The binder covers a surface of an SRPBCC family protein from Evansella where a helical stretch runs beside several strands and loops, mixing hydrophobic side chains with charged ones, notably arginines.

Target sequence: MMADIHQEIKVDASLNEVYAFLANPENRTELYVNVAEVTKLGEGEGWEKGDRFKEIRDLSNRKVSTDYKIVDLQDNQRVVYESSAAGMKMVYEYFCEEVGEGTRVRFTADIKTTGIRTKLTRPLLIRMLKKEEHDHLINLYDQLTS

The starting design is an 80-residue minibinder with three helices: DEENKEEKFEKKVAYPEELLRELERLERRDDDDDRRRRREDIRRLRKELRKQLEDLAEAMEEEGDDDLSQQIYKATIQLN

In silico complex, binder last:
Amino acid sequence: MMADIHQEIKVDASLNEVYAFLANPENRTELYVNVAEVTKLGEGEGWEKGDRFKEIRDLSNRKVSTDYKIVDLQDNQRVVYESSAAGMKMVYEYFCEEVGEGTRVRFTADIKTTGIRTKLTRPLLIRMLKKEEHDHLINLYDQLTS
Amino acid sequence: DEENKEEKFEKKVAYPEELLRELERLERRDDDDDRRRRREDIRRLRKELRKQLEDLAEAMEEEGDDDLSQQIYKATIQLN
Repeated sequence: MMADIHQEIKVDASLNEVYAFLANPENRTELYVNVAEVTKLGEGEGWEKGDRFKEIRDLSNRKVSTDYKIVDLQDNQRVVYESSAAGMKMVYEYFCEEVGEGTRVRFTADIKTTGIRTKLTRPLLIRMLKKEEHDHLINLYDQLTS
Repeated sequence: DEENKEEKFEKKVAYPEELLRELERLERRDDDDDRRRRREDIRRLRKELRKQLEDLAEAMEEEGDDDLSQQIYKATIQLN
């Protein structure tokens, strides 16, 4: 089974550093150009499986808010985030593995749609989003190797 | 009429898809011929595609499909 978007990158940083960066949703402000704010929903400090967060993106004439849930956190191995919206759900997965002195990150994004309009729009969205997801992996590299 | 509305929506998605294909064709690195014109065309297509996607997102919002509207707005990020 193939994901809608599949990207990978090798980062010249340790497995622990890469995983820790990806497992902290607040770092999404460094990965995506227009993410202005990430806020934990609920109580407590730190991040655990089942925690939720809100991501706010600044666009030219509006703010877009998306709620996410941390579906999985496996230390030094796997991070899974899932957005929740009627008719369209994004599932982002990062898999980390040590390669030499660096870390390989395999990223997938799946866009699950229900309803006619979301299904008709899905191919356009997949094509538009591939570049952003490629760029966010480049930003990950830059953040951890500069 | 539901059939008519769905056909109109398919057309509203088809034009942005066409613009994106043309944009992707122009953005491929190619020969040296007329690079200034190519850059101007790319800029024009990016602006037009952004406008079309914003119009589509606004239409979806007016029909109460806020989630789809938000995803379309997020996609316009790639056209900055």

All structures and outcomes here are computed, with a model's assessment of the interface standing in for measurement. Replacements are always in the binder, and each trial is made from, and compared with, the best design so far.

Trial 1 is E6→V + F9→Y + P16→F, all in helix 1. F9 rests on target R117 and L120, while E6 and P16 graze target I116 and L124, respectively. Predicted affinity is far lower. No reliable binding arrangement emerges, so the cause cannot be traced.

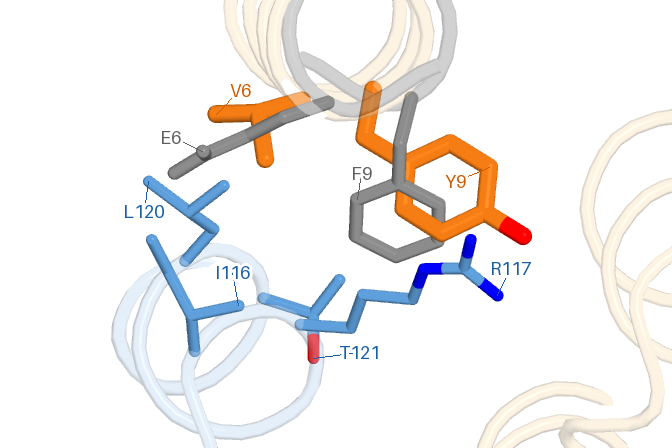
F9→Y and E6→V near target I116, R117 and L120, with old side chains gray, new ones orange and target residues blue. Dashes in these pictures mark polar contacts in a single prediction; some don't hold up in repeat predictions, and the text doesn't count them.

Trial 2 makes E6→L + R21→D + Y73→L. E6 skims target I116, R21 sits near the like-charged target R127, and Y73 leans on target R62. Predicted affinity is higher, and this becomes the best design so far. L6 covers target I116 and L120, D21 forms a salt bridge with target R127, and L73 meets target L59. Turning repulsion into attraction and pairing hydrophobic groups could both help.

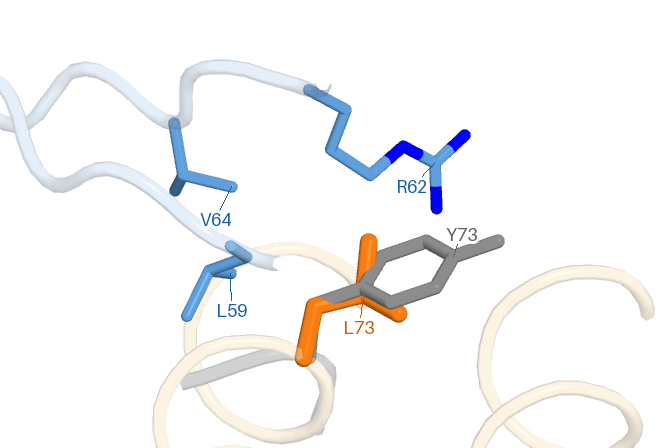
Y73→L beside target L59, R62 and V64.

In trial 3, E24→I + L53→A + N80→H alters a salt bridge to target R127, a contact with target M128 and a terminal residue with no steady partner. Predicted affinity ends up much lower. I24 and A53 hardly reach those partners, H80 only brushes target S60, and binder L20 and L79 leave target M128. Losing both a charge pair and hydrophobic cover is the likely cost.

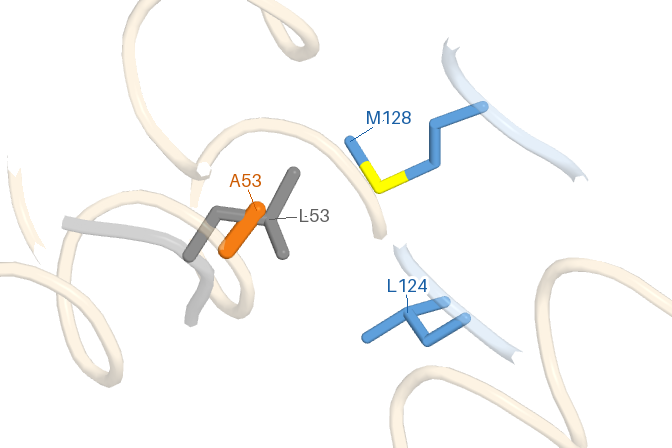
L53→A near target L124 and M128.

Trial 4 tries E24→F + L56→K + L73→R. E24 pairs with target R127, L56 grazes target L124, and L73 touches target L59. The result is far lower predicted affinity, with no dependable placement of the binder. Removing an acid and adding positive charges may suit this arginine-rich surface poorly.

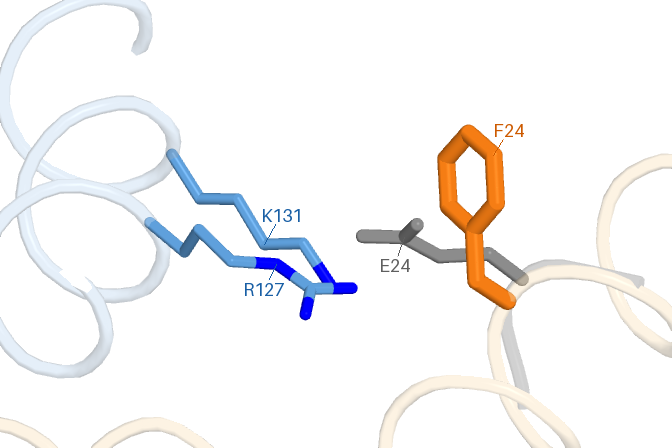
E24→F laid onto the earlier design's pose, near target R127 and K131.

Trial 5 is L6→E + Q70→N, where L6 covers target I116 and L120 and Q70 touches target V64. Predicted affinity is about the same, and the pair is not kept. E6 still reaches target I116, and N70 keeps target V64. This hints that L6 is not the main source of trial 2's gain.

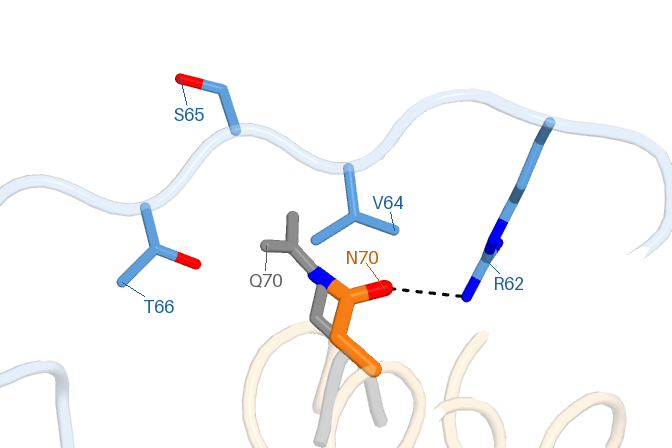
Q70→N beside target R62, V64 and T66.

Trial 6 combines D21→Y + L68→N + A75→Y + Q78→R. D21 pairs with target R127, and L68 nestles among target M88, R117, T118 and T121. A75 touches target M128, while Q78 hydrogen-bonds to that residue's backbone and meets target E132. Predicted affinity comes out lower. Y75 reaches more of the target helix and R78 pairs with target D135, but Y21 loses the salt bridge and N68 leaves the target helix, which probably outweighs those additions.

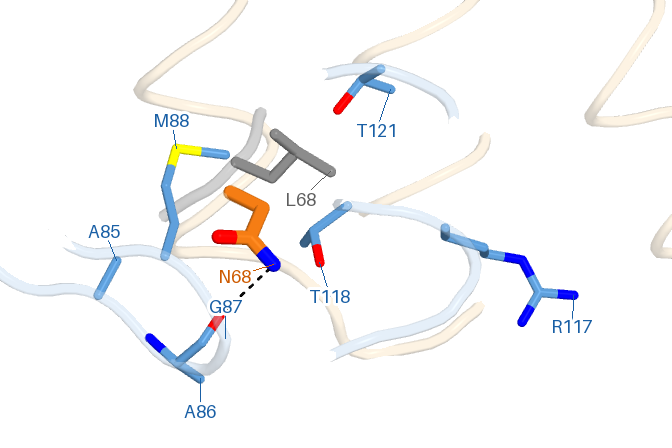
L68→N among target A86, M88, R117, T118 and T121.

Trial 7 makes F9→E + L73→V + I77→N. F9 lies against target R117 and L120, L73 against target L59, and I77 against target N34 and L59. Far lower predicted affinity follows. None of the new residues holds a steady contact, and the binder shifts. Smaller or more polar side chains apparently cannot anchor these patches.

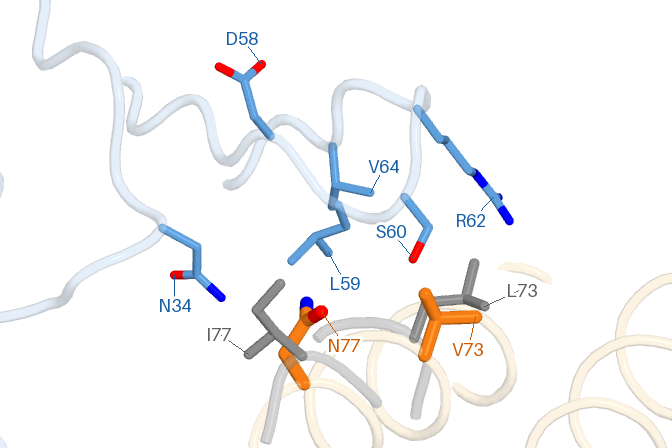
I77→N and L73→V near target N34 and L59.

In trial 8, L73→I + Q78→E changes the leucine on target L59 and the glutamine touching target E132 and the backbone of target M128. Predicted affinity is lower. I73 keeps target L59 and adds R62. E78 trades its backbone hydrogen bond for one to target N34 and puts a negative charge beside target E132, a plausible source of repulsion.

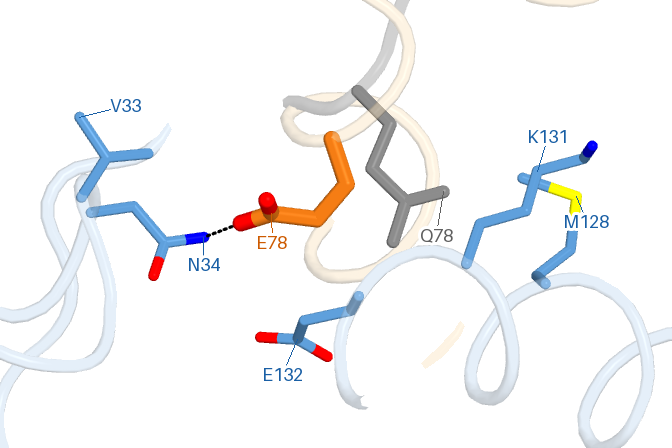
Q78→E near target N34, M128 and E132.

Trial 9 is E10→S + L20→P + R50→Y + L53→M. E10 touches target L120, L20 touches target R127 and M128, R50 skims target S60, and L53 meets target M128. Predicted affinity is much lower, and the model cannot place the binder confidently. Proline within helix 1 is a natural suspect, since it disrupts backbone hydrogen bonding.

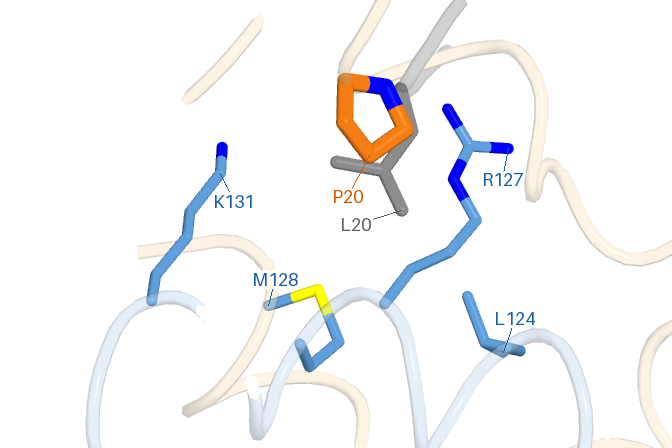
L20→P laid onto the earlier design's pose, near target R127 and M128.

Trial 10 tries L6→V + L20→I + L56→Q. L6 covers target I116 and L120, L20 meets target R127 and M128, and L56 grazes target L124. This gives lower predicted affinity. V6 and I20 keep their partners, but Q56 has none, and the binder shifts so that its V13, P16 and E17 leave target L124. Uncovering that leucine may be the cost.

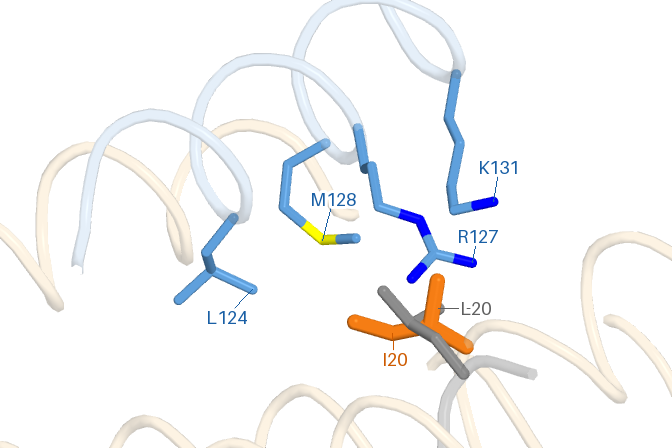
L20→I among target L124, R127 and M128.

Trial 11 makes I72→V + K74→I. I72 contacts target T121 and L125. K74 lies against target R57 and V64 and hydrogen-bonds to target T66, with its charge close to the arginine's. Predicted affinity is higher, so both replacements carry forward. I74 keeps target R57 and V64, binder Q70 takes over the bond to target T66, and V72 makes only light contact. Relief of charge repulsion is the likeliest explanation.

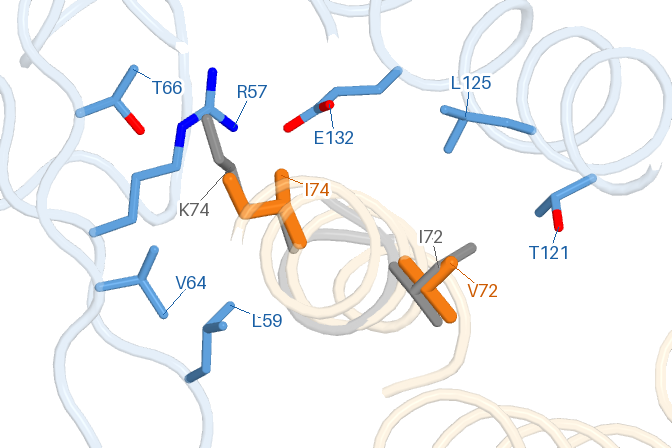
K74→I and I72→V near target R57, V64, T121 and L125.

Trial 12 is F9→I + E17→L, with F9 on target R117 and L120 and E17 on target L124. Here predicted affinity is lower. L17 keeps its partner, but I9 loses target L120, suggesting that the aromatic ring spans this site better.

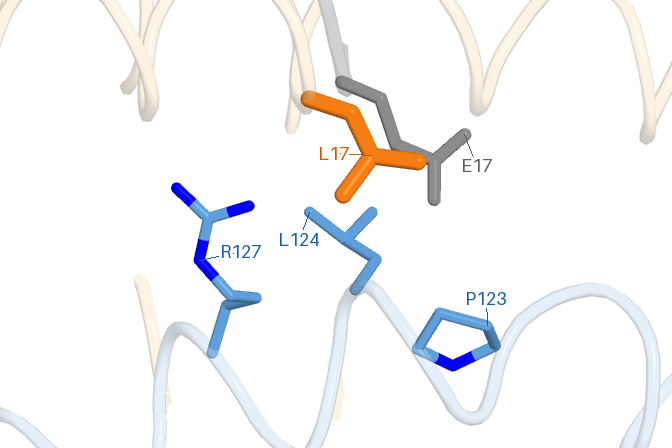
E17→L beside target P123, L124 and R127.

In trial 13, E10→M + I74→A changes the residues touching target L120 and target R57 and V64, respectively. Lower predicted affinity results. M10 keeps its contact, whereas A74 loses target V64 and only skims N34, R57 and L59. Being uncharged is probably not enough at position 74, which also seems to need bulk.

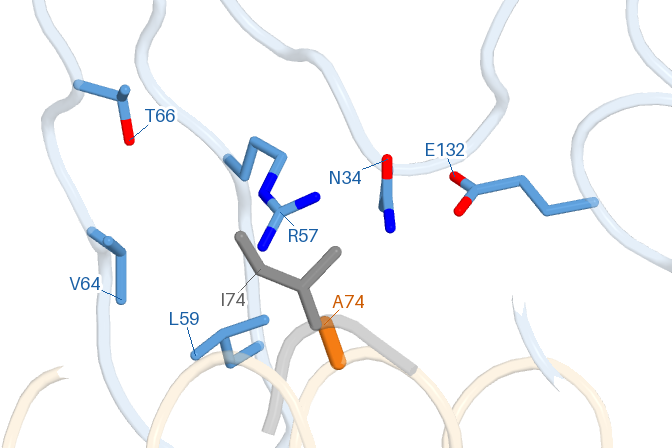
I74→A near target R57, L59 and V64.

Trial 14 combines E61→R + Q70→D + Q78→A + L79→F. E61 grazes target R62, Q70 touches target V64 and hydrogen-bonds to target S65 and T66, and Q78 and L79 both meet target M128. Predicted affinity is higher, making this the best design so far. D70 forms a salt bridge with target R62, A78 fits against target K131 and E132, and F79 spans target M128 and K131. These may outweigh R61's like charge near target R62, though no replacement is isolated.

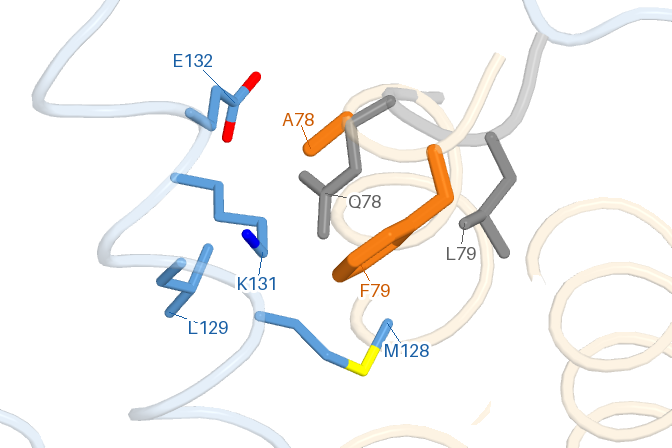
Q78→A and L79→F beside target M128, K131 and E132.

Trial 15 makes E17→L + L53→A + I74→K + A78→Q. E17 meets target L124, L53 target M128, I74 target R57 and V64, and A78 target K131 and E132. The variant has lower predicted affinity. L17 and Q78 keep their partners, but A53 hardly reaches target M128, and K74 restores the like charge near target R57. Either could account for the drop.

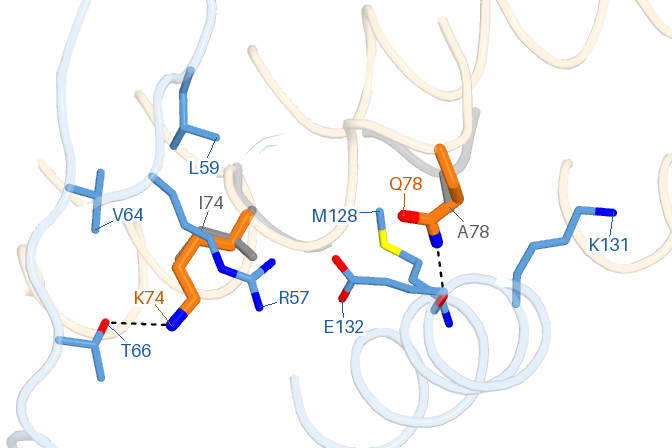
I74→K and A78→Q near target R57, V64, K131 and E132.

Trial 16 is D70→W + A75→Y. D70 pairs with target R62 and touches V64, while A75 sits against target M128. Predicted affinity is far lower. Both rings touch more of the target, W70 adding L59 and Y75 adding M90, L125, L129 and E132. The salt bridge is gone, however, and the extra bulk may crowd the interface.

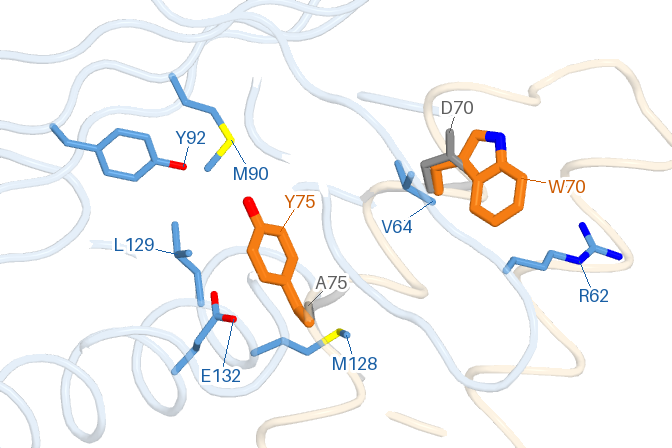
A75→Y and D70→W among target R62, V64, M90 and M128.

Trial 17 tries F9→I + M60→L + D67→E + I74→K. F9 covers target R117 and L120, M60 meets target T121, D67 touches target A85 and bonds to the backbone of A86, and I74 lies on target R57 and V64. Predicted affinity turns out lower. E67 preserves the backbone bond, but L60 moves to target R117, I9 loses target L120, and K74 again sits near target R57. The last two changes echo earlier setbacks and may contribute.

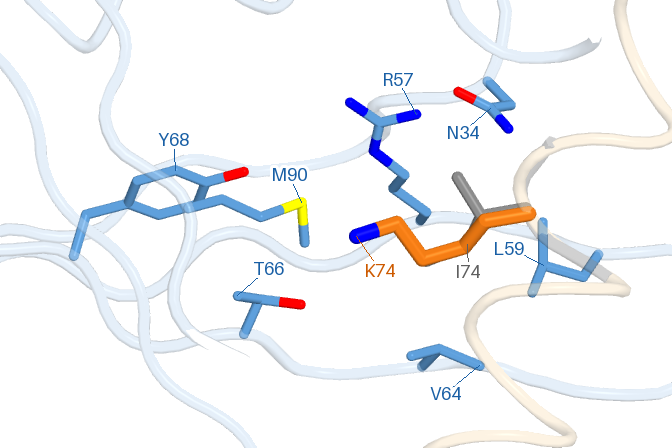
I74→K near target R57, L59 and V64.

Trial 18 makes E2→Y + E10→L + M60→H + L73→M. E2 has no steady partner, while the others touch target L120, T121 and L59, respectively. Much lower predicted affinity follows. Y2 stays free, L10 keeps its contact, H60 hydrogen-bonds to target T121, and M73 only brushes target L59 and R62. Looser hydrophobic packing may contribute, but the contacts do not clearly explain so large a drop.

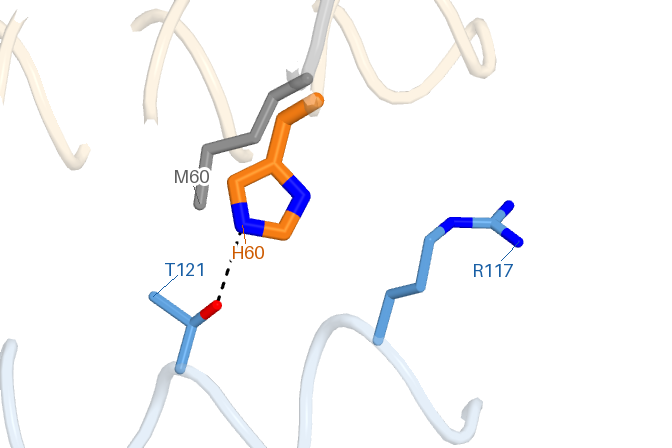
M60→H beside target R117 and T121.

Trial 19 is P16→Q + E17→L + Q71→V. P16 and E17 both touch target L124, and Q71 meets target M88. Predicted affinity is far lower. All keep their partners, and V71 adds target L125, yet binder V13, I74 and A78 lose contact with target L124, V64 and K131, respectively. The fit may be disturbed more widely, but the cause is unclear.

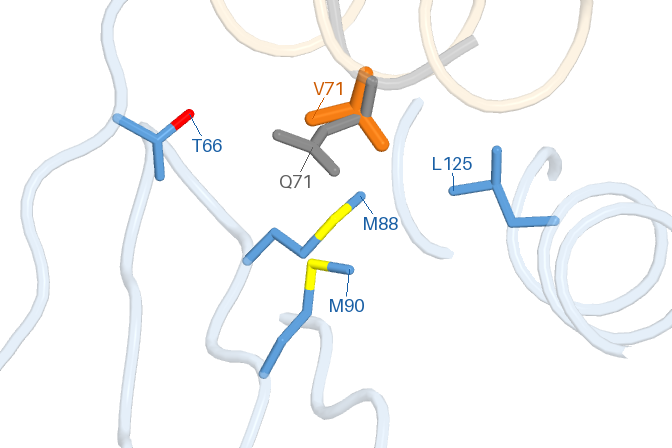
Q71→V near target M88, M90 and L125.

The best design overall comes from trial 14 and carries the replacements of trials 2, 11 and 14. Its predicted affinity is far higher than the starting design's, and its interface is modelled with confidence.

Final sequence: DEENKLEKFEKKVAYPEELLDELERLERRDDDDDRRRRREDIRRLRKELRKQLEDLAEAMREEGDDDLSDQVLIATIAFN

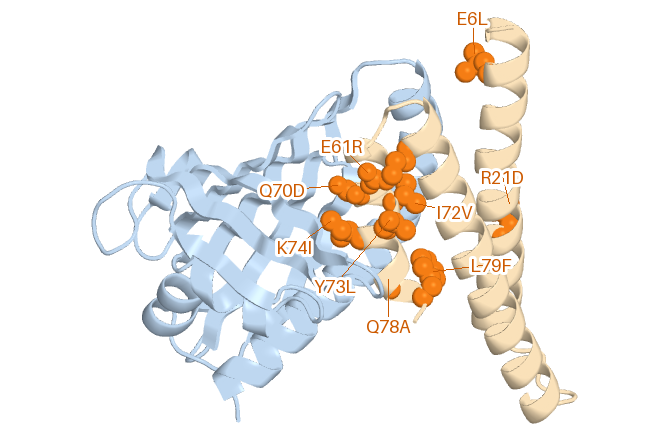
The final complex, with the target pale blue, the binder pale orange and side chains that differ from the start as orange spheres.

The predictions favor hydrophobic cover along the target helix: binder F9 on target R117 and L120, V13 and P16 on target L124, L68 by target T118 and T121, and L53 and F79 on target M128. Over the target's strands and loop, they favor substantial aliphatic side chains at binder positions 73, 74 and 77, facing target L59, V64 and N34. Acids suit the target's arginines, with binder D21 and E24 at R127, D70 at R62, and E63 and D65 at R117. Alanine fits at binder positions 75 and 78.

The predictions disfavor lysine at binder position 74, glutamate at 78, proline at 20, large rings at 70 and 75, and trimming the hydrophobic anchors. Because every trial changes several residues, these preferences remain inferences, but together they suggest that matching charge and shape matters more than simply touching more of the target.